Engineer: How does an antibody grip a surface where a run of glutamates lies beside arginines and a few exposed nonpolar side chains? That is the problem posed by this DUF2188 domain-containing protein from Solirubrobacter.

The target sequence, possibly a single domain, is: MTSAAPLHVIPHRLGTWHVQREGEEEPLSEHGSETEAELAATRDAGGADVFVHDRYERVHIAGCADE

The starting Fv, numbered sequentially along each chain, is: VH: EVQLVESGGGLVQPGGSLRLSCAASGFTSSYQEWHWVRQAPGKGLEWVAEFESFFNHIYYADSVKGRFTISADTSKNTAYLQMNSLRAEDTAVYYCARINVGGLLSLSESHLAYWGQGTLVTVSS VL: DIQMTQSPSSLSASVGDRVTITCRASQSIYSALAWYQQKPGKAPKLLIYSASTLQSGVPSRFSGSRSGTDFTLTISSLQPEDFATYYCQQGFGDTFTFGQGTKVEIK

Structure prediction before any mutation:
Amino acid sequence: MTSAAPLHVIPHRLGTWHVQREGEEEPLSEHGSETEAELAATRDAGGADVFVHDRYERVHIAGCADE
Amino acid sequence: EVQLVESGGGLVQPGGSLRLSCAASGFTSSYQEWHWVRQAPGKGLEWVAEFESFFNHIYYADSVKGRFTISADTSKNTAYLQMNSLRAEDTAVYYCARINVGGLLSLSESHLAYWGQGTLVTVSS
Amino acid sequence: DIQMTQSPSSLSASVGDRVTITCRASQSIYSALAWYQQKPGKAPKLLIYSASTLQSGVPSRFSGSRSGTDFTLTISSLQPEDFATYYCQQGFGDTFTFGQGTKVEIK
Repeated sequence: MTSAAPLHVIPHRLGTWHVQREGEEEPLSEHGSETEAELAATRDAGGADVFVHDRYERVHIAGCADE
Repeated sequence: EVQLVESGGGLVQPGGSLRLSCAASGFTSSYQEWHWVRQAPGKGLEWVAEFESFFNHIYYADSVKGRFTISADTSKNTAYLQMNSLRAEDTAVYYCARINVGGLLSLSESHLAYWGQGTLVTVSS
Repeated sequence: DIQMTQSPSSLSASVGDRVTITCRASQSIYSALAWYQQKPGKAPKLLIYSASTLQSGVPSRFSGSRSGTDFTLTISSLQPEDFATYYCQQGFGDTFTFGQGTKVEIK
């Protein structure tokens, strides 16, 4: 499977953050901050978009998957 | 068809020990989050413990810390609650519960989508 | 621990009534609140999660809302099968605190 599906940076309880690929049932990783999760997601995106969720269900797109 | 079946309840004296089991079927994800919730006769629900096996998180209610241990055996798809130093106030129906895994929003909070039928623990002299 | 204060502790209503049950969290839990229904002798059943998202298979007469740390479960038109005890539960913290419950009786 290509890594073209978007990645999501999702707040988790207790102040942690998950990175999850859209369509997958399991998270890829857990991080102690949004910043760390976003960096990990951007590295793993493979050109796909990275969507960042906040705790009030708002979503924005992280920086492009440029290098 | 998801199913959770608790077992191991019974009558035990104060200071005694008991081990509860929760056998699960119909779950396919390796992200597993197990909960025990108890309900004393005629009372409300009280959360007891959580084991999340993917990132290995374990939490306990203050009322049971140091006395109860939650664990799981993934090869048997079974969770356990080891209860030591039991007290009369531990008398309750003990439910096993699990979260629903399959959507993005399931990762922002824990909500207990699946419940067993419960097993009764009675702590009495 | 995050405390959940649920009210009322009990209520009586007629079939067709609008019923409102509230929970207040002792601190921000964002939208991490679930509502459960429990009938005598049965396990609890999830109704609503994430404050306002209806669980699959739950009738649309059930709804949830949030205003800050105040959460509301509404039954728009009470049916005889809605006789039960209702619990809120926060899923944000390292403990999963339940409210004390609200017993709904049908007149």

Analyst: The binder has to match both kinds of charge while covering the nonpolar spots. At the start, heavy-chain E33 and E50 form salt bridges with target R13, heavy-chain F54 and F55 cover target P27, and the light chain reaches target R55 and Y56. All structures and outcomes here come from a model, so they are plausible predictions that no measurement has verified.

Engineer: What does heavy-chain S30->R do in CDR-H1?

Analyst: Predicted affinity is higher, and this becomes the template. Serine hydrogen-bonds to target E26 through both backbone and side chain. Arginine keeps the backbone bond and lies along the glutamate, and later models of it show a salt bridge too. A positive charge probably suits this acidic loop.

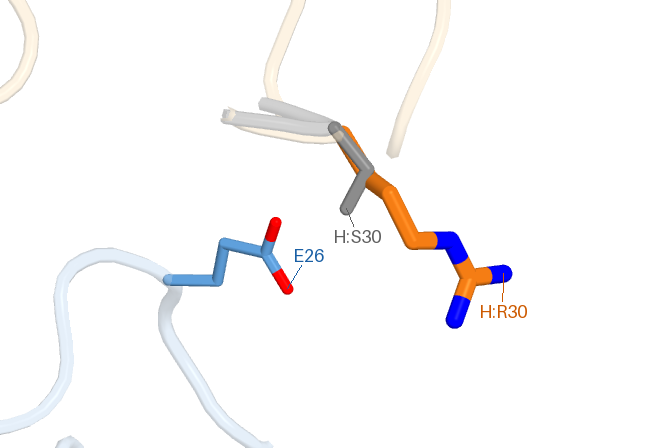
Heavy-chain S30->R beside target E26, with the old side chain in gray, the new one in orange and the target in blue. Dashes in these pictures mark polar contacts in a single prediction; the text follows the consensus of the predictions, so the two can differ.

Engineer: And heavy-chain Y59->F, in CDR-H2?

Analyst: The calculation favors it, so it joins the template. Both rings rest against target L14. The contacts do not explain the gain, though a ring without a hydroxyl may be a better neighbor for leucine.

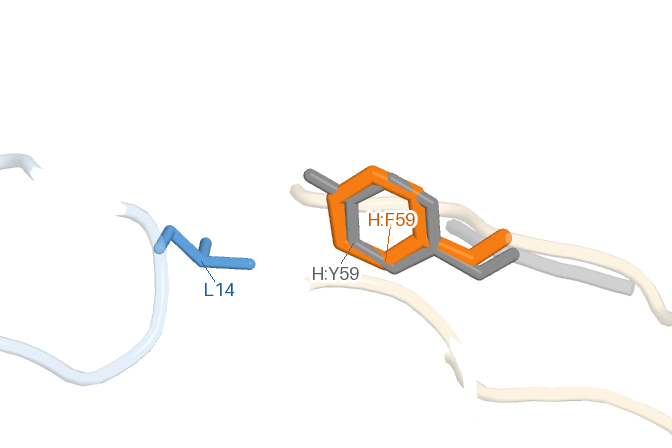
Heavy-chain Y59->F next to target L14.

Engineer: What about heavy-chain R30->K together with light-chain Y30->W in CDR-L1?

Analyst: Predicted affinity is about the same, and the template stays. Lysine retains the backbone bond and side-chain contact with target E26, without arginine's salt bridge. Tryptophan leans on target R55 and Y56 as tyrosine does. Both mutations may be neutral, or their effects may cancel.

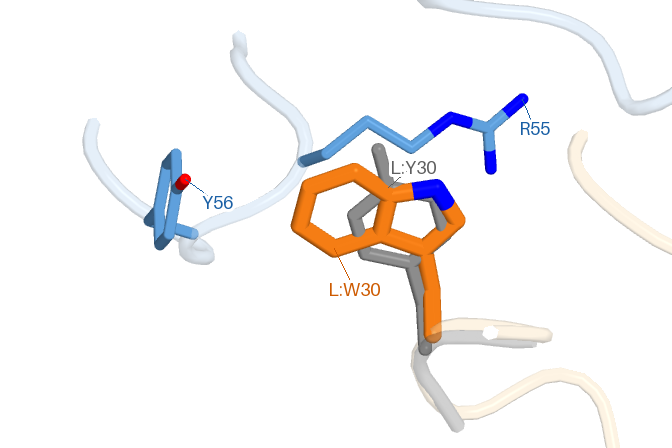
Light-chain Y30->W with target R55 and Y56.

Engineer: How does heavy-chain S53->A fare in CDR-H2?

Analyst: The calculation is essentially indifferent, so serine remains. Neither residue makes lasting contact with the target, which suggests the hydroxyl matters little here.

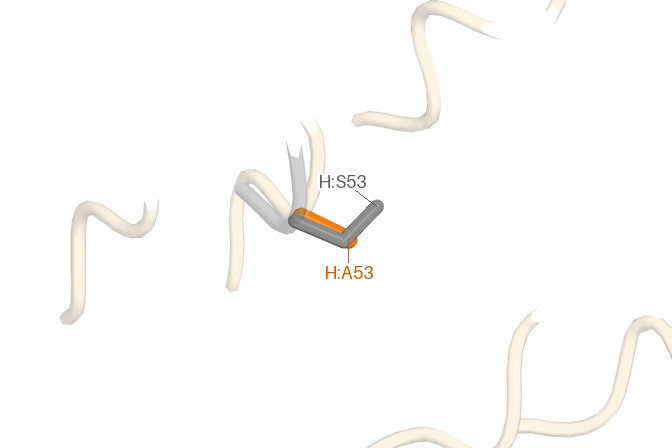
Heavy-chain S53->A, with no target residue near enough to draw.

Engineer: And heavy-chain G102->S, in CDR-H3?

Analyst: It leaves predicted affinity roughly level and is not kept. Neither glycine nor serine engages the target steadily, and the loop apparently has room for a small side chain.

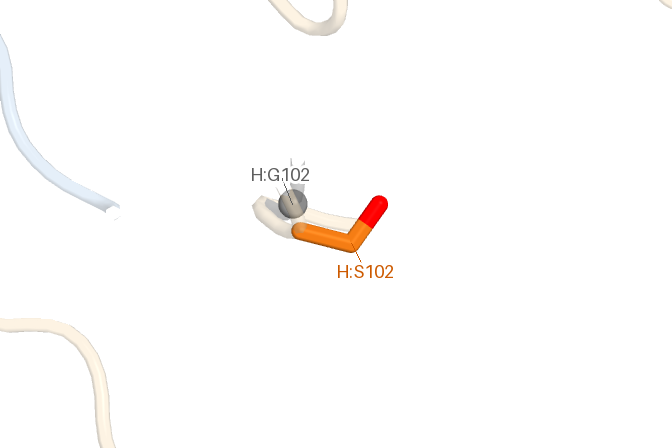
Heavy-chain G102->S, with no target residue within drawing range.

Engineer: Suppose heavy-chain S29->A in CDR-H1 comes with heavy-chain V101->G in CDR-H3.

Analyst: That pair is disfavored by the calculation. Position 29 only grazes target E25 and E26, whether serine or alanine, while glycine loses valine's faint contact with E25. Such small changes explain little. Glycine might loosen the loop, but this trial cannot assign the cost to either mutation.

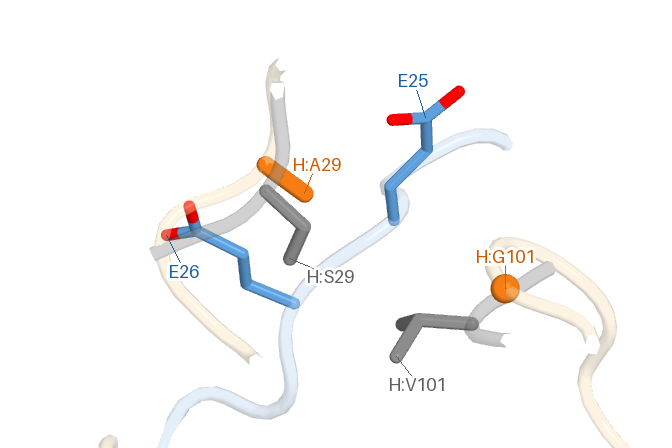
Heavy-chain S29->A and V101->G near target E25 and E26.

Engineer: What happens with heavy-chain F59->Y plus light-chain Y30->E?

Analyst: Predicted affinity is lower. Glutamate forms a salt bridge with target R55 but gives up tyrosine's contact with Y56. Light-chain F92 loses its contact with target R13, and light-chain G93 its bond to that residue's backbone. Target L14 still meets the ring at heavy-chain 59, and trades heavy-chain H57 for light-chain D94. Since F59->Y undoes an earlier gain, the glutamate cannot be singled out, but its salt bridge does not rescue the pair.

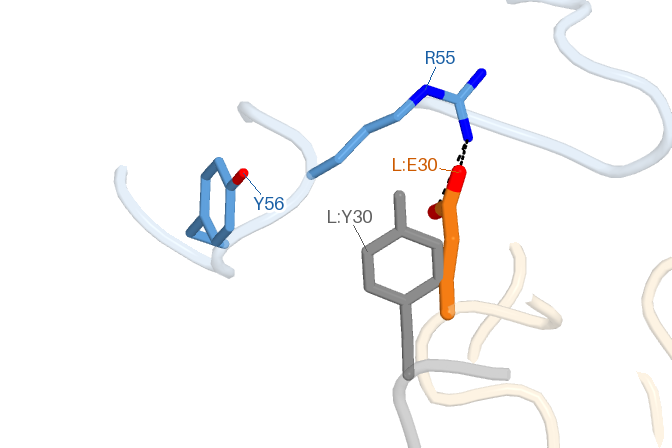
Light-chain Y30->E with target R55 and Y56.

Engineer: What does heavy-chain H57->N do in CDR-H2?

Analyst: The calculation strongly disfavors it. Histidine touches target L14 and hydrogen-bonds to target E30. Asparagine keeps the leucine contact but loses the bond. The likely lesson is that polarity alone is insufficient, and the side chain needs the reach and geometry to meet that carboxylate.

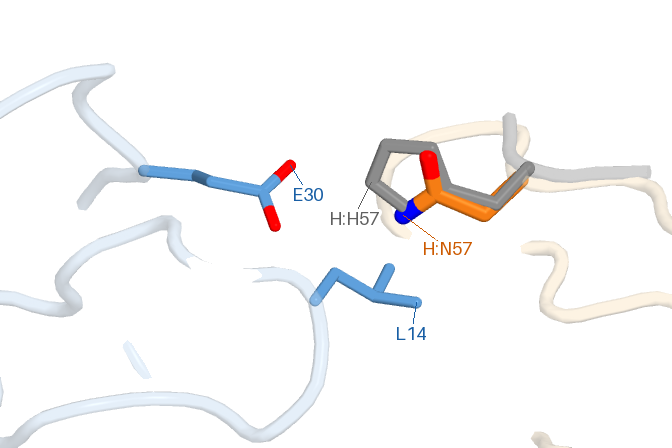
Heavy-chain H57->N with target L14 and E30.

Engineer: How about heavy-chain V101->Y?

Analyst: Predicted affinity comes out lower. Where valine only brushes target E25, tyrosine lies against E25 and P27 and hydrogen-bonds to Q20. Heavy-chain S29 and S108 also gain bonds, to the backbones of target E25 and P11. However, heavy-chain L107 loses its backbone bond to target H12 and its contact with P27. The large ring seems to rearrange CDR-H3 at a cost that the new contacts do not repay.

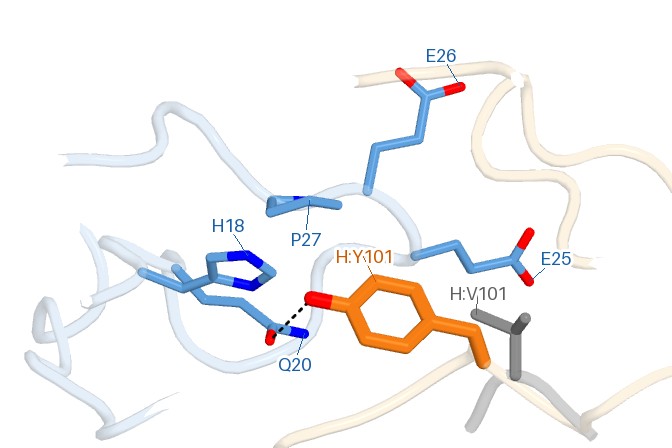
Heavy-chain V101->Y among target H18, Q20, E25, E26 and P27.

Engineer: And heavy-chain H57->L?

Analyst: Predicted affinity is far lower. The model cannot place this variant reliably, so its contacts are unknown. Leucine might suit target L14, but its side chain cannot hydrogen-bond to E30. Together with the asparagine result, this suggests that histidine's bond is important.

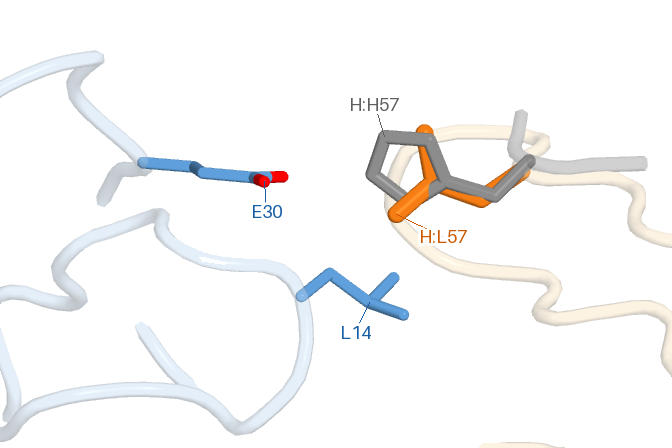
Heavy-chain H57->L with target L14 and E30.

Engineer: What does light-chain Y30->L do by itself?

Analyst: It is disfavored by the calculation. Tyrosine lies against target R55 and Y56, whereas leucine just skims R55. Light-chain F92 also loses contact with target R13 and R55. Leucine's branched shape may stand in poorly for a flat ring and unsettle the neighboring CDR-L3.

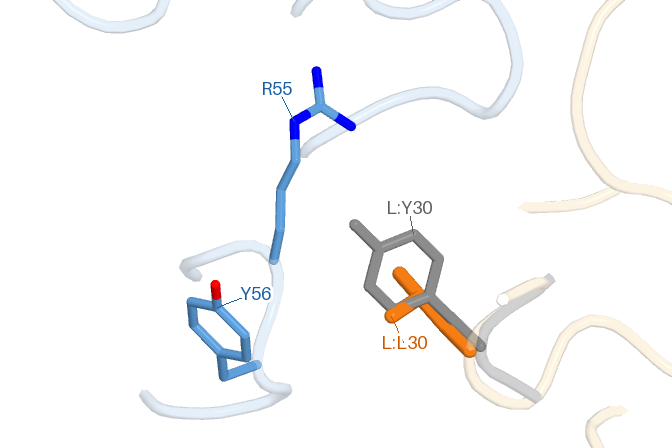
Light-chain Y30->L beside target R55 and Y56.

Engineer: What about heavy-chain S108->I, in CDR-H3?

Analyst: This mutation lowers predicted affinity. Isoleucine preserves the backbone-to-backbone bond with target R13 and adds a nonpolar contact with I10, and heavy-chain S29 gains a bond to the backbone of target E25. Yet heavy-chain L107 loses its backbone bond to target H12. A bulky, branched residue may distort this stretch of the loop.

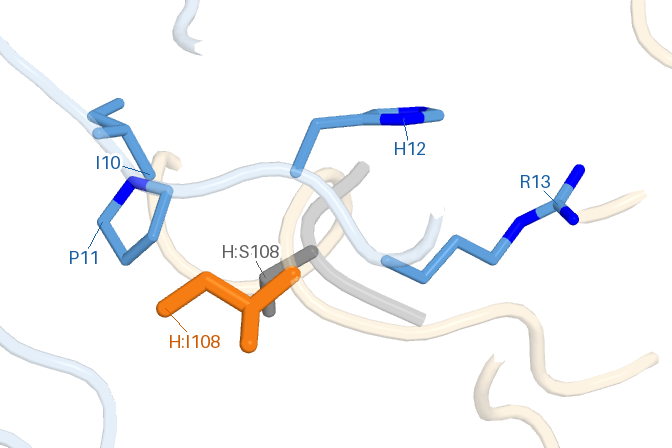
Heavy-chain S108->I with target I10, P11, H12 and R13.

Engineer: How does heavy-chain Y31->F in CDR-H1 fare with light-chain G93->D in CDR-L3?

Analyst: The calculation disfavors the combination. Phenylalanine keeps tyrosine's contact with target P27 and adds H18. Aspartate's backbone still bonds to target R13, but glycine's bond to the R13 backbone disappears, and light-chain F92 comes away from target R13 and R55. The lost contacts cluster in CDR-L3, which may depend on glycine's flexibility, although neither mutation is tested alone.

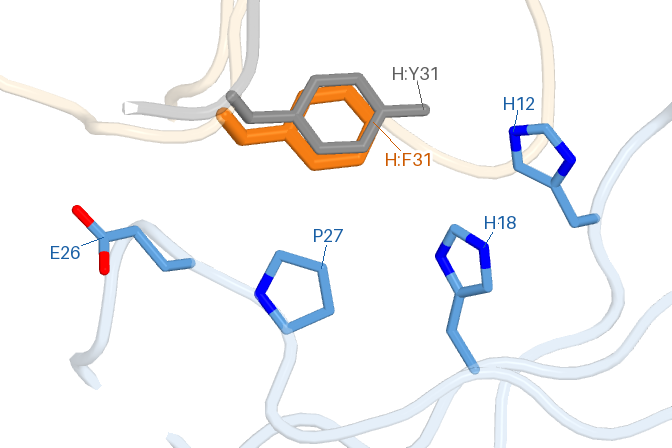
Heavy-chain Y31->F with target H12, H18, E26 and P27.

Engineer: And heavy-chain S110->Y in CDR-H3, with light-chain Y30->G?

Analyst: This pair is favored by the calculation and becomes the template. Serine touches and hydrogen-bonds to target R13, while the new tyrosine drops that bond and lies against both H12 and R13. Glycine gives up the light-chain ring's hold on target R55 and hardly reaches Y56.

The surroundings shift too. On the heavy chain, Y31 gains contact with target H18, V101 settles against E25, and the G103 backbone bonds to Q20. Heavy-chain L107 leaves target H12 and P27, and light-chain F92 leaves R13. Losing that L107 bond to H12 is therefore not always decisive. A ring against histidine and arginine is a plausible source of the gain, but glycine may also make useful room, and the two cannot be separated.

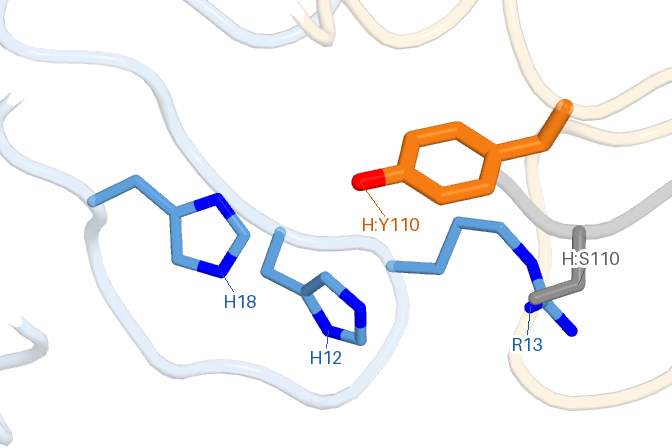
Heavy-chain S110->Y with target H12, R13 and H18.

Engineer: What comes of heavy-chain L107->A in CDR-H3 with light-chain G91->S in CDR-L3?

Analyst: Predicted affinity hardly moves, and the template is unchanged. Leucine now lies against target R13 and R55. Alanine instead touches target E57 and bonds to it through the backbone, while heavy-chain Y110 loses contact with R13. Light-chain 91 stays at the fringe of R13 with either residue. The gains and losses may balance.

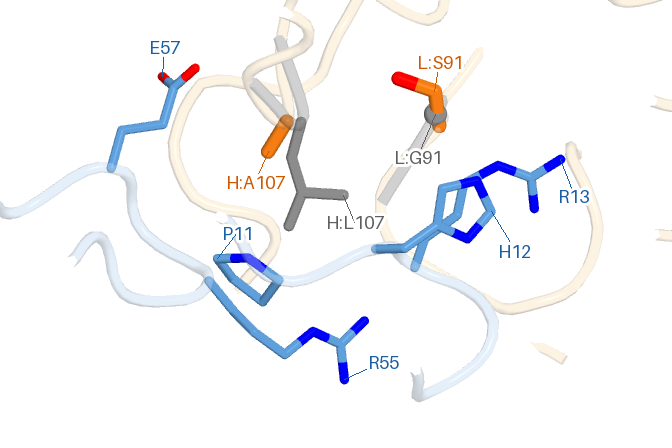
Heavy-chain L107->A and light-chain G91->S near target P11, H12, R13, R55 and E57.

Engineer: And heavy-chain F55->Y in CDR-H2, with light-chain F92->V in CDR-L3?

Analyst: Predicted affinity falls sharply, and the model finds no dependable arrangement for the complex. In the template, heavy-chain F55 nestles among target H18, P27, S29 and E30. Light-chain F92 covers target R55 and Y56 and bonds to R55 through its backbone. An added hydroxyl could crowd the first site, and valine could leave the second underfilled. Either or both may be responsible.

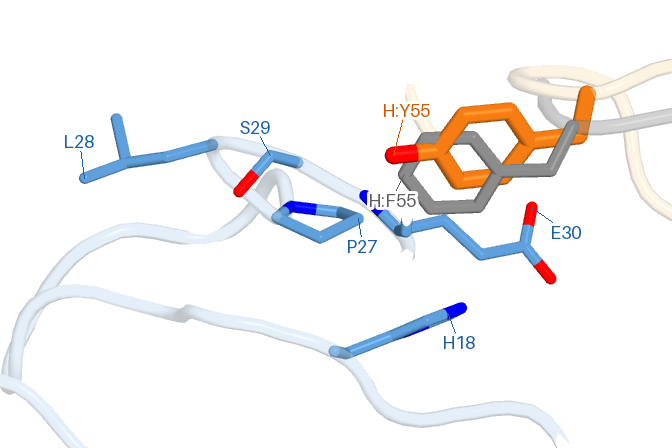
Heavy-chain F55->Y with target H18, P27, L28, S29 and E30.

Engineer: Which design stands best overall?

Analyst: The one carrying heavy-chain S30->R, Y59->F and S110->Y with light-chain Y30->G. Its predicted affinity is far higher than the starting design's, though the modelled interface is only moderately certain.

Its sequence is: VH: EVQLVESGGGLVQPGGSLRLSCAASGFTSRYQEWHWVRQAPGKGLEWVAEFESFFNHIFYADSVKGRFTISADTSKNTAYLQMNSLRAEDTAVYYCARINVGGLLSLSEYHLAYWGQGTLVTVSS VL: DIQMTQSPSSLSASVGDRVTITCRASQSIGSALAWYQQKPGKAPKLLIYSASTLQSGVPSRFSGSRSGTDFTLTISSLQPEDFATYYCQQGFGDTFTFGQGTKVEIK

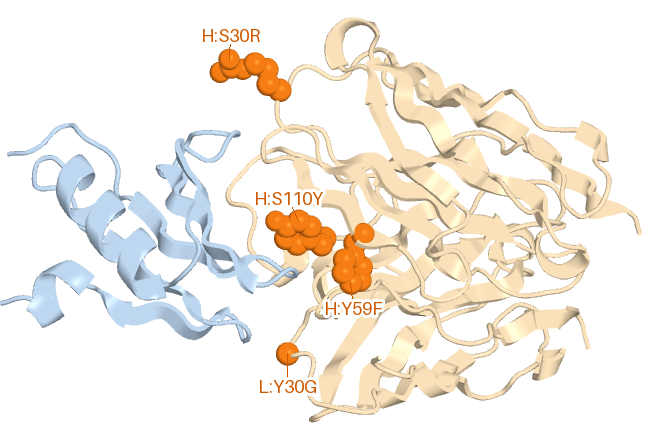
The whole final complex, with the target in pale blue, the binder in pale orange and the side chains that differ from the start as orange spheres.

Engineer: So what does this target want from a binder?

Analyst: On the heavy chain, the predictions favor arginine at 30 facing target E26, phenylalanine at 59 against L14, and histidine at 57 bonding to E30. Those preferences rest on single mutations. Heavy-chain Y110 against target H12 and R13 is favored together with light-chain G30.

Target R13 is the hub of the modelled interface, held by heavy-chain E33 and E50 and by light-chain G93, D94 and F96. Heavy-chain L104 covers target H8, I10 and Q20. Apart from G93, these positions are never varied, so their roles are inferred from contacts. Pairs that alter light-chain G93, or the phenylalanines at heavy-chain 55 and light-chain 92, are disfavored, so those residues are safest kept.

The predictions argue against asparagine or leucine at heavy-chain 57, leucine at light-chain 30, and extra bulk such as tyrosine at heavy-chain 101 or isoleucine at 108, where added contacts come with a disturbed CDR-H3. They favor matched charges and well-seated rings, with that loop kept uncrowded at those two positions.